# Mutating a minibinder against an ArsR/SmtB family regulator

The target is a metalloregulator ArsR/SmtB family transcription factor from Actinomycetota.

Target sequence: MEPGMLDRESAALYAGWFKALADPTRVQLVTLLANRGRPMSVGEIVAASGVGQSTVSHHLKALAEVRFVLSEQDGTTRWYRINELCVSRFPSAADVVMGRQVPAPPDCAPDECPDEEDRSQP

Starting binder: SRRLRLRLFALQVQLFALYSQLLDPKSDPRRLFAAAMRVLDQMDALLDEMARENANGPEEERREIADMREANEFRRRRIRRAYEARKAAQ

Modelled complex:
Amino acid sequence: MEPGMLDRESAALYAGWFKALADPTRVQLVTLLANRGRPMSVGEIVAASGVGQSTVSHHLKALAEVRFVLSEQDGTTRWYRINELCVSRFPSAADVVMGRQVPAPPDCAPDECPDEEDRSQP
Amino acid sequence: SRRLRLRLFALQVQLFALYSQLLDPKSDPRRLFAAAMRVLDQMDALLDEMARENANGPEEERREIADMREANEFRRRRIRRAYEARKAAQ
């Protein structure tokens, strides 16, 4: 493997994120949700975006598949919000595509990791 | 704050979309470059606000903000390089 080449697993992960954002409407919906900073119903998103409900729902499902957004059903209303656990990871992935050598996160120190039993049981 | 971090993320998504469009030879590189620089300026302004909120905060938070500023400087250089490549191809 050529020095400095991105490993296959990271490339696959990042490609999924970038494919989901390779649509102007999805970029608009992500930024709308992020700027609002709270869950929004599909109806609110339709009103704010001006995009039809079936199209909004389709795009939100695509964003949820890469976990940029999370959804929750409450009665007849589906709510969407930004997945904040992924917020810090996307900028690093984008920088790598721009050519920045960002080291992979180091393995956890033994006392900082989740249950090592799961990791050590291939 | 959480609100500021979410706004920073929204700007990063916009910046990536602008960078991707800048690579399209059919796009208008001057408008895209100007828009990208404006987004980066907005990101730096949010980082200034975060720095003020954390002036007396944990060292880890202050270091994180400094790292984000370094990342923004990298993004400025990379986007300028892409813009110059578009100009040279004209």

Every structure and every effect on binding described here is a computational prediction, not a measurement.

## L6Q, Q12E, Y19L and F74A

The binder's Leu6 rests against the target's Gly37 and Ile82, Gln12 against Phe90 and Pro91, Tyr19 against Met98, and Phe74 against Met98, Gly99 and Arg100. What happens when all four change?

The modelled interface deteriorates sharply, leaving no reliable pose, and the starting design remains the incumbent. Lost hydrophobic packing is a plausible cause, though no single mutation can be blamed.

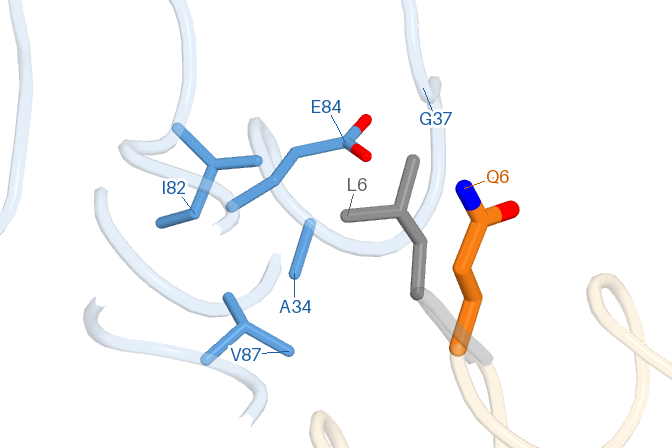
L6Q near target Gly37 and Ile82, with the old side chain gray, the new one orange and target residues blue. Throughout, dashed lines are the polar contacts of just the one model drawn; the text follows the consensus of the predictions, so the two can differ.

## A71D

Ala71, in the binder's third helix, only grazes the target's Asp95 and Arg100. How does aspartate fare there?

It is predicted to be beneficial, and this variant becomes the incumbent. Asp71 forms a salt bridge with Arg100, which apparently outweighs repulsion from nearby Asp95.

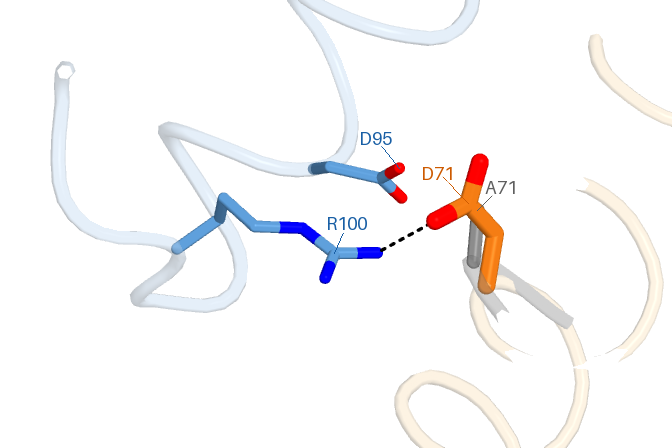
A71D beside target Asp95 and Arg100.

## F9L

Phe9, in the binder's first helix, sits among the target's Val30, Ala34, Phe68, Ile82, Cys86, Val87 and Phe90. What does leucine do in its place?

F9L is predicted to weaken binding greatly and is discarded. No dependable pose emerges, suggesting that leucine, although hydrophobic, is too small to cover this broad patch.

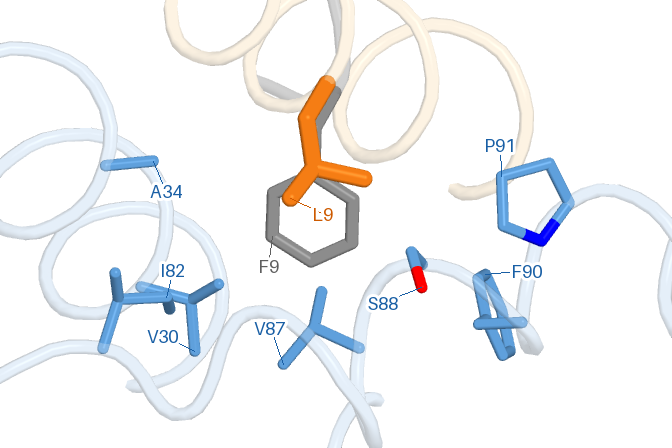
F9L among target Val30, Ile82, Val87 and Phe90.

## Y19F

Farther along that helix, Tyr19 lies against the target's Met98. What comes of removing its hydroxyl?

The mutation is computed to be unfavorable, so tyrosine stays. Phenylalanine still touches Met98, and the contacts do not explain the loss.

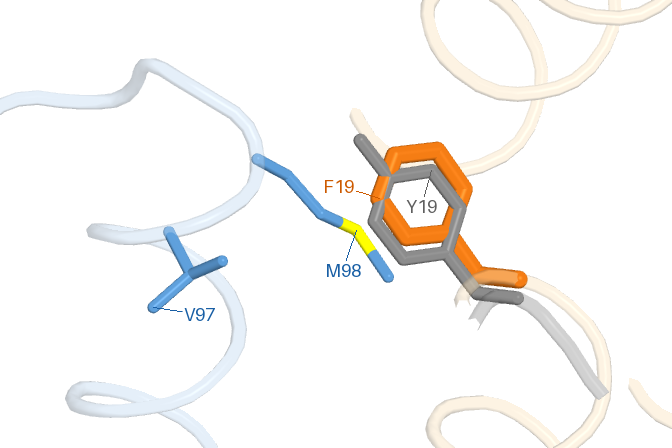
Y19F beside target Val97 and Met98.

## F9M, V13R, F16Y and R78F

Binder Phe9 covers its hydrophobic patch, Val13 meets target Leu21, Val30, Thr31 and Phe90, and Phe16 meets target Phe18, Leu21, Phe90 and Ala94. What if they change along with Arg78, which hydrogen-bonds to the backbone of target Met98?

The variant is predicted to be strongly deleterious and is dropped, with no credible pose. A charge at the largely nonpolar site of Val13 is one likely problem, but its effect is not isolated.

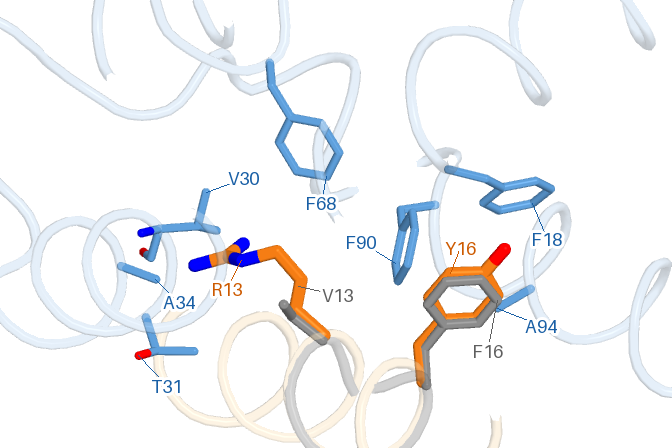
F16Y and V13R, overlaid on the earlier pose, near target Phe18, Val30 and Phe90.

## Y19W, L47I and R78K

The binder's Tyr19 and Arg78 both touch target Met98, while Leu47, in the second helix, has no consistent target contact. How do three conservative mutations play out?

Together they are predicted to be roughly neutral, and the incumbent stands. Trp19 and Lys78 still touch Met98, though the backbone hydrogen bond is gone, and Ile47 gains no lasting contact. Binder Arg75 shifts its packing from Met98 to target Asp95.

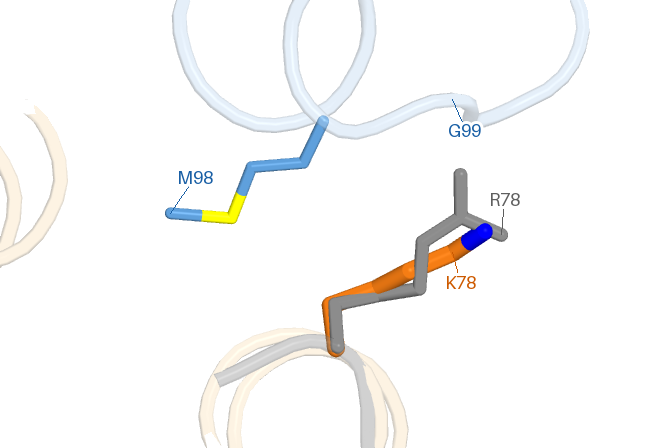
R78K beside target Met98 and Gly99.

## R2V, Q12N, V13G and F74L

Binder Arg2 engages target Gly37 and Glu84, Gln12 touches Pro91, Val13 fills the site around Val30, and Phe74 lies on Asp95, Met98 and Arg100. What follows from making each smaller?

This is expected to reduce affinity greatly, and none of it is kept. The binder cannot be placed with confidence, perhaps because packing and a salt bridge are removed while glycine loosens the helix.

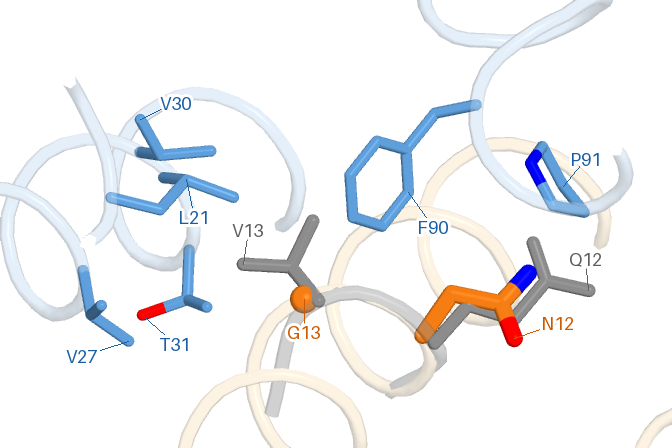
V13G and Q12N, overlaid on the earlier pose, near target Val30, Phe90 and Pro91.

## R2L

The binder's Arg2 forms a salt bridge with target Glu84 and a hydrogen bond to the Gly37 backbone. What if it alone becomes leucine?

The modelled interface deteriorates markedly, so arginine is retained. Leu2 merely brushes Glu84 and can make neither polar interaction, which probably explains the loss.

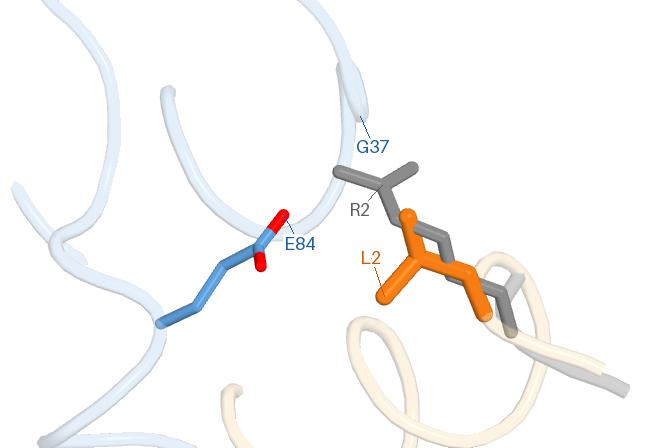
R2L beside target Gly37 and Glu84.

## Q12E, Q14A and R78Q

The binder's Gln12, Gln14 and Arg78 contact the target's Pro91, Thr31 and Met98, respectively. How does replacing them work out?

The combination is computed to be favorable, and all three mutations enter the incumbent. Glu12 stays on Pro91, Ala14 loses Thr31, and Gln78 preserves both the packing and the backbone hydrogen bond at Met98. Elsewhere, binder Arg5 gains packing and a backbone hydrogen bond with target Val87, and Phe9 reaches Pro91. These additions may help, but no individual mutation can be credited.

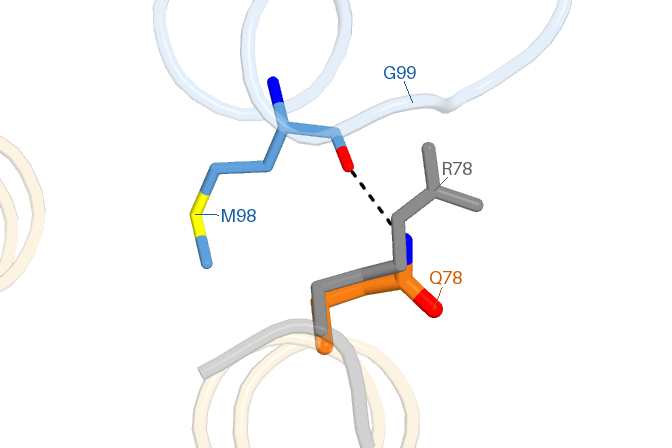
R78Q beside target Met98 and Gly99.

## R3L, D71Y, F74M and Q78V

Binder Arg3 hydrogen-bonds to the backbone of target Arg36, while Asp71, Phe74 and Gln78 hold the target's stretch from Asp95 to Arg100. What is the effect of exchanging all four?

The variant is predicted to weaken binding severely and is set aside without a trustworthy pose. The new side chains cannot reproduce the salt bridge or the hydrogen bonds of Arg3 and Gln78, a likely contributor.

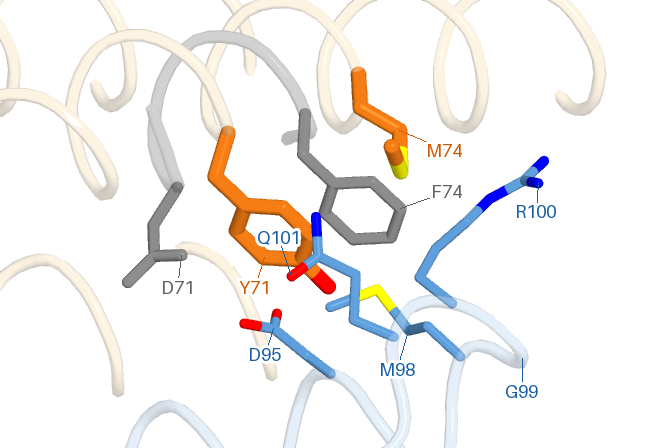
D71Y and F74M near target Asp95, Met98 and Arg100.

## Y19W

Binder Tyr19 still leans on target Met98. What does tryptophan do with no accompanying mutation?

It is predicted to be deleterious and is not adopted. Trp19 touches target Val97 as well as Met98, while binder Arg75 loses Met98 and Phe9 trades target Pro91 for Ala34. The larger ring may shift how this particular design sits.

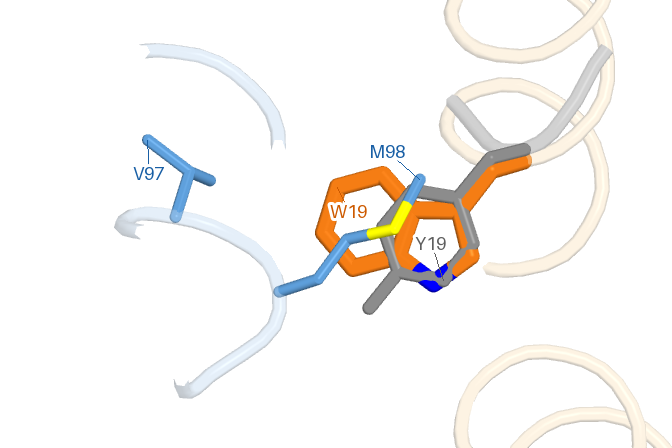
Y19W beside target Val97 and Met98.

## A10G, F74Q and R75E

Binder Ala10 touches target Thr31, Phe74 covers the surface around Met98, and Arg75 forms a salt bridge with Asp95. How does the interface respond to these replacements?

They are computed to be highly unfavorable, giving no convincing pose, and the incumbent holds. Glu75 may repel Asp95, and losing the aromatic ring or adding a helical glycine could compound that.

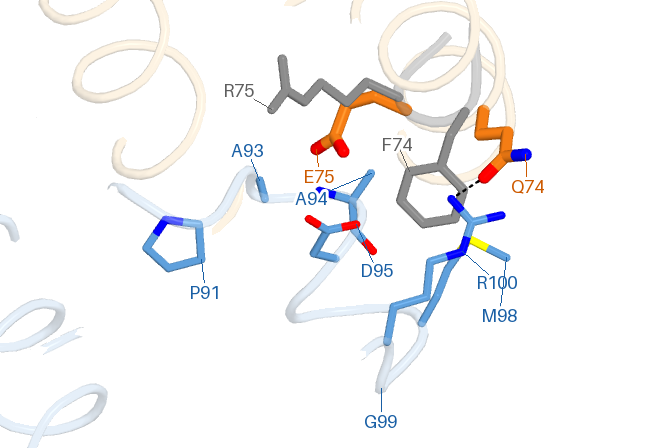
R75E and F74Q near target Asp95, Met98 and Arg100.

## R7N, A10T and A17I

On the binder's first helix, Arg7 skims target Ala34 and Asn35, Ala10 meets Thr31, and Ala17 meets Val27. What happens with asparagine and two branched side chains?

Affinity is expected to fall steeply, so the variant is rejected. Its pose is uncertain, but the alanine sites may lack room for threonine and isoleucine, which also favor helices less.

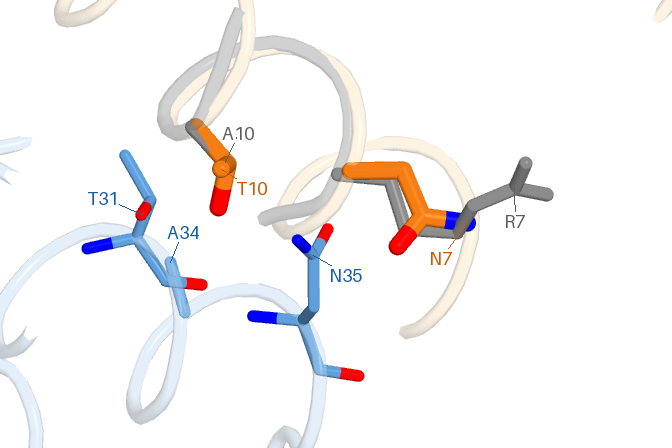
A10T and R7N, overlaid on the earlier pose, near target Thr31, Ala34 and Asn35.

## L6W

The binder's Leu6 nestles against target Gly37 and Ile82. How does tryptophan compare?

L6W is predicted to be strongly deleterious, and leucine stays. No reliable complex emerges, possibly because the rigid indole is too bulky for this site.

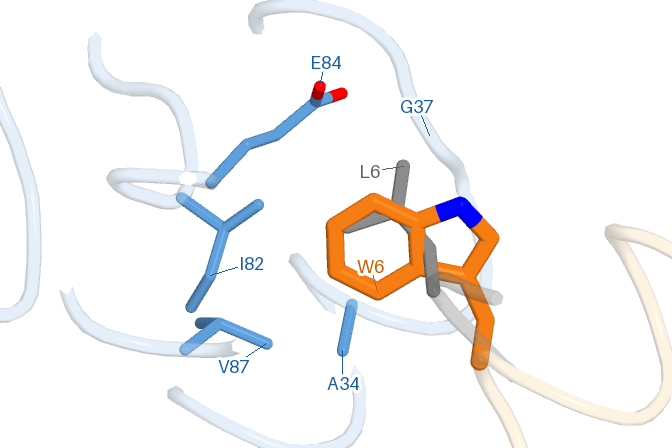
L6W near target Ala34, Gly37 and Ile82.

## A10Y, Y19I and F74S

Binder Ala10 faces target Thr31, while Tyr19 and Phe74 share target Met98. What results from adding a ring at the first site and removing the other two?

The modelled interface deteriorates drastically, with no settled pose, and the incumbent is unchanged. Crowding at Thr31 and thinner packing around Met98 are both plausible causes.

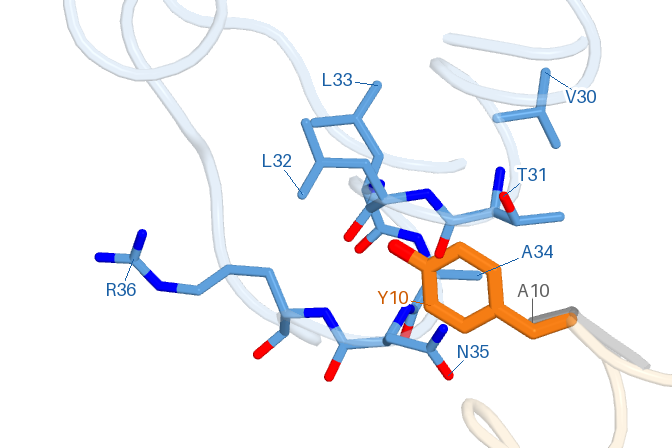
A10Y, overlaid on the earlier pose, near target Thr31, Ala34 and Asn35.

## L6M, A14Q, Y19W and D24K

Binder Leu6 touches target Gly37 and Ile82, and Tyr19 touches Met98, whereas Ala14 and the loop residue Asp24 lack stable target contacts. What do these four mutations do together?

They are predicted to strengthen binding and are all carried forward. Met6 lies against target Ala34, Ile82 and Val87, and the restored Gln14 regains Thr31. Trp19 stays on Met98, Lys24 finds no lasting partner on the target, and Phe9 loses Pro91. Flexible methionine may fit where a bulky ring does not, but its contribution is not isolated. Since Y19W alone is computed to be unfavorable, the other mutations may offset it or alter its effect.

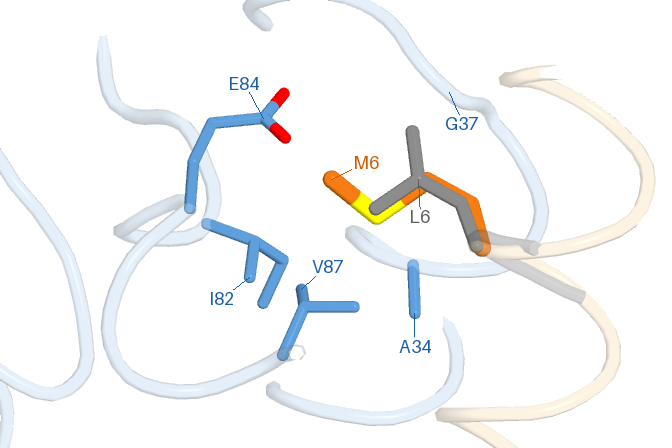
L6M near target Ala34, Ile82 and Val87.

## R3E, V13M, D71L and R75E

Binder Arg3 bonds to the backbone of target Arg36, Val13 occupies the site around Val30, and Asp71 and Arg75 pair with target Arg100 and Asp95. Where does changing them lead?

The variant is expected to reduce affinity sharply and is not retained. It has no dependable pose, and the likely causes include broken charge pairs and crowding by Met13.

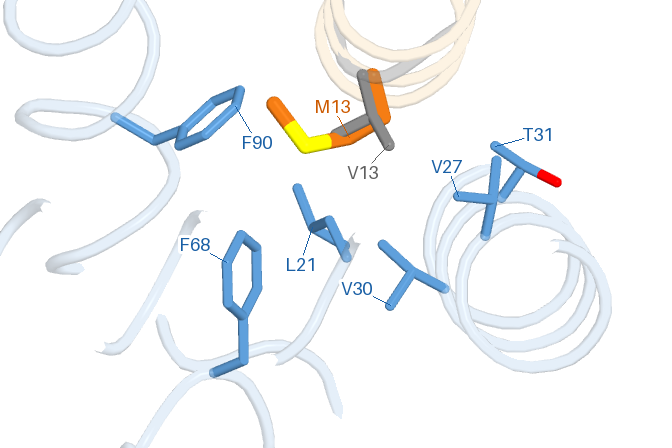
V13M, overlaid on the earlier pose, near target Leu21, Val30 and Phe90.

## The resulting design

The best design carries L6M, Q12E, Y19W, D24K, A71D and R78Q, and its modelled interface is confidently placed and greatly improved over the start.

Final binder: SRRLRMRLFALEVQLFALWSQLLKPKSDPRRLFAAAMRVLDQMDALLDEMARENANGPEEERREIADMREDNEFRRRQIRRAYEARKAAQ

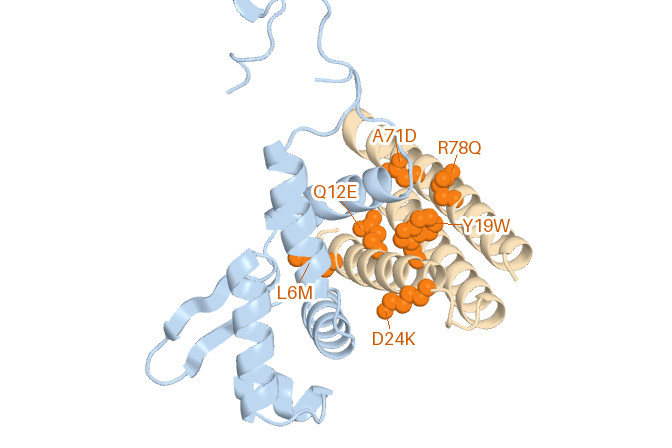
The whole final complex, with the target pale blue, the binder pale orange and side chains that differ from the start as orange spheres.

## What does this target want from a binder?

The predictions favor a hydrophobic face on the binder's first helix: a large aromatic Phe9, supported by Val13 and Phe16 around target Phe90. Position 6 suits leucine or methionine over tryptophan, and Arg2 supplies a polar anchor at target Glu84 and Gly37. Alanine seems appropriate at positions 10 and 17, although these, like 13 and 16, change only in combinations.

On the third helix, the predictions favor Asp71 opposite target Arg100. Less direct evidence supports Arg75 opposite Asp95, an aromatic Phe74 over Met98, and glutamine or arginine at 78 bonding to the Met98 backbone. At binder position 19, tyrosine is preferred in single mutations, though tryptophan is accommodated in combination.

The models argue against shrinking Phe9 or making position 2 nonpolar and, more tentatively, against charging position 13, enlarging the interface alanines, removing the Phe74 ring or reversing the charge of Arg75.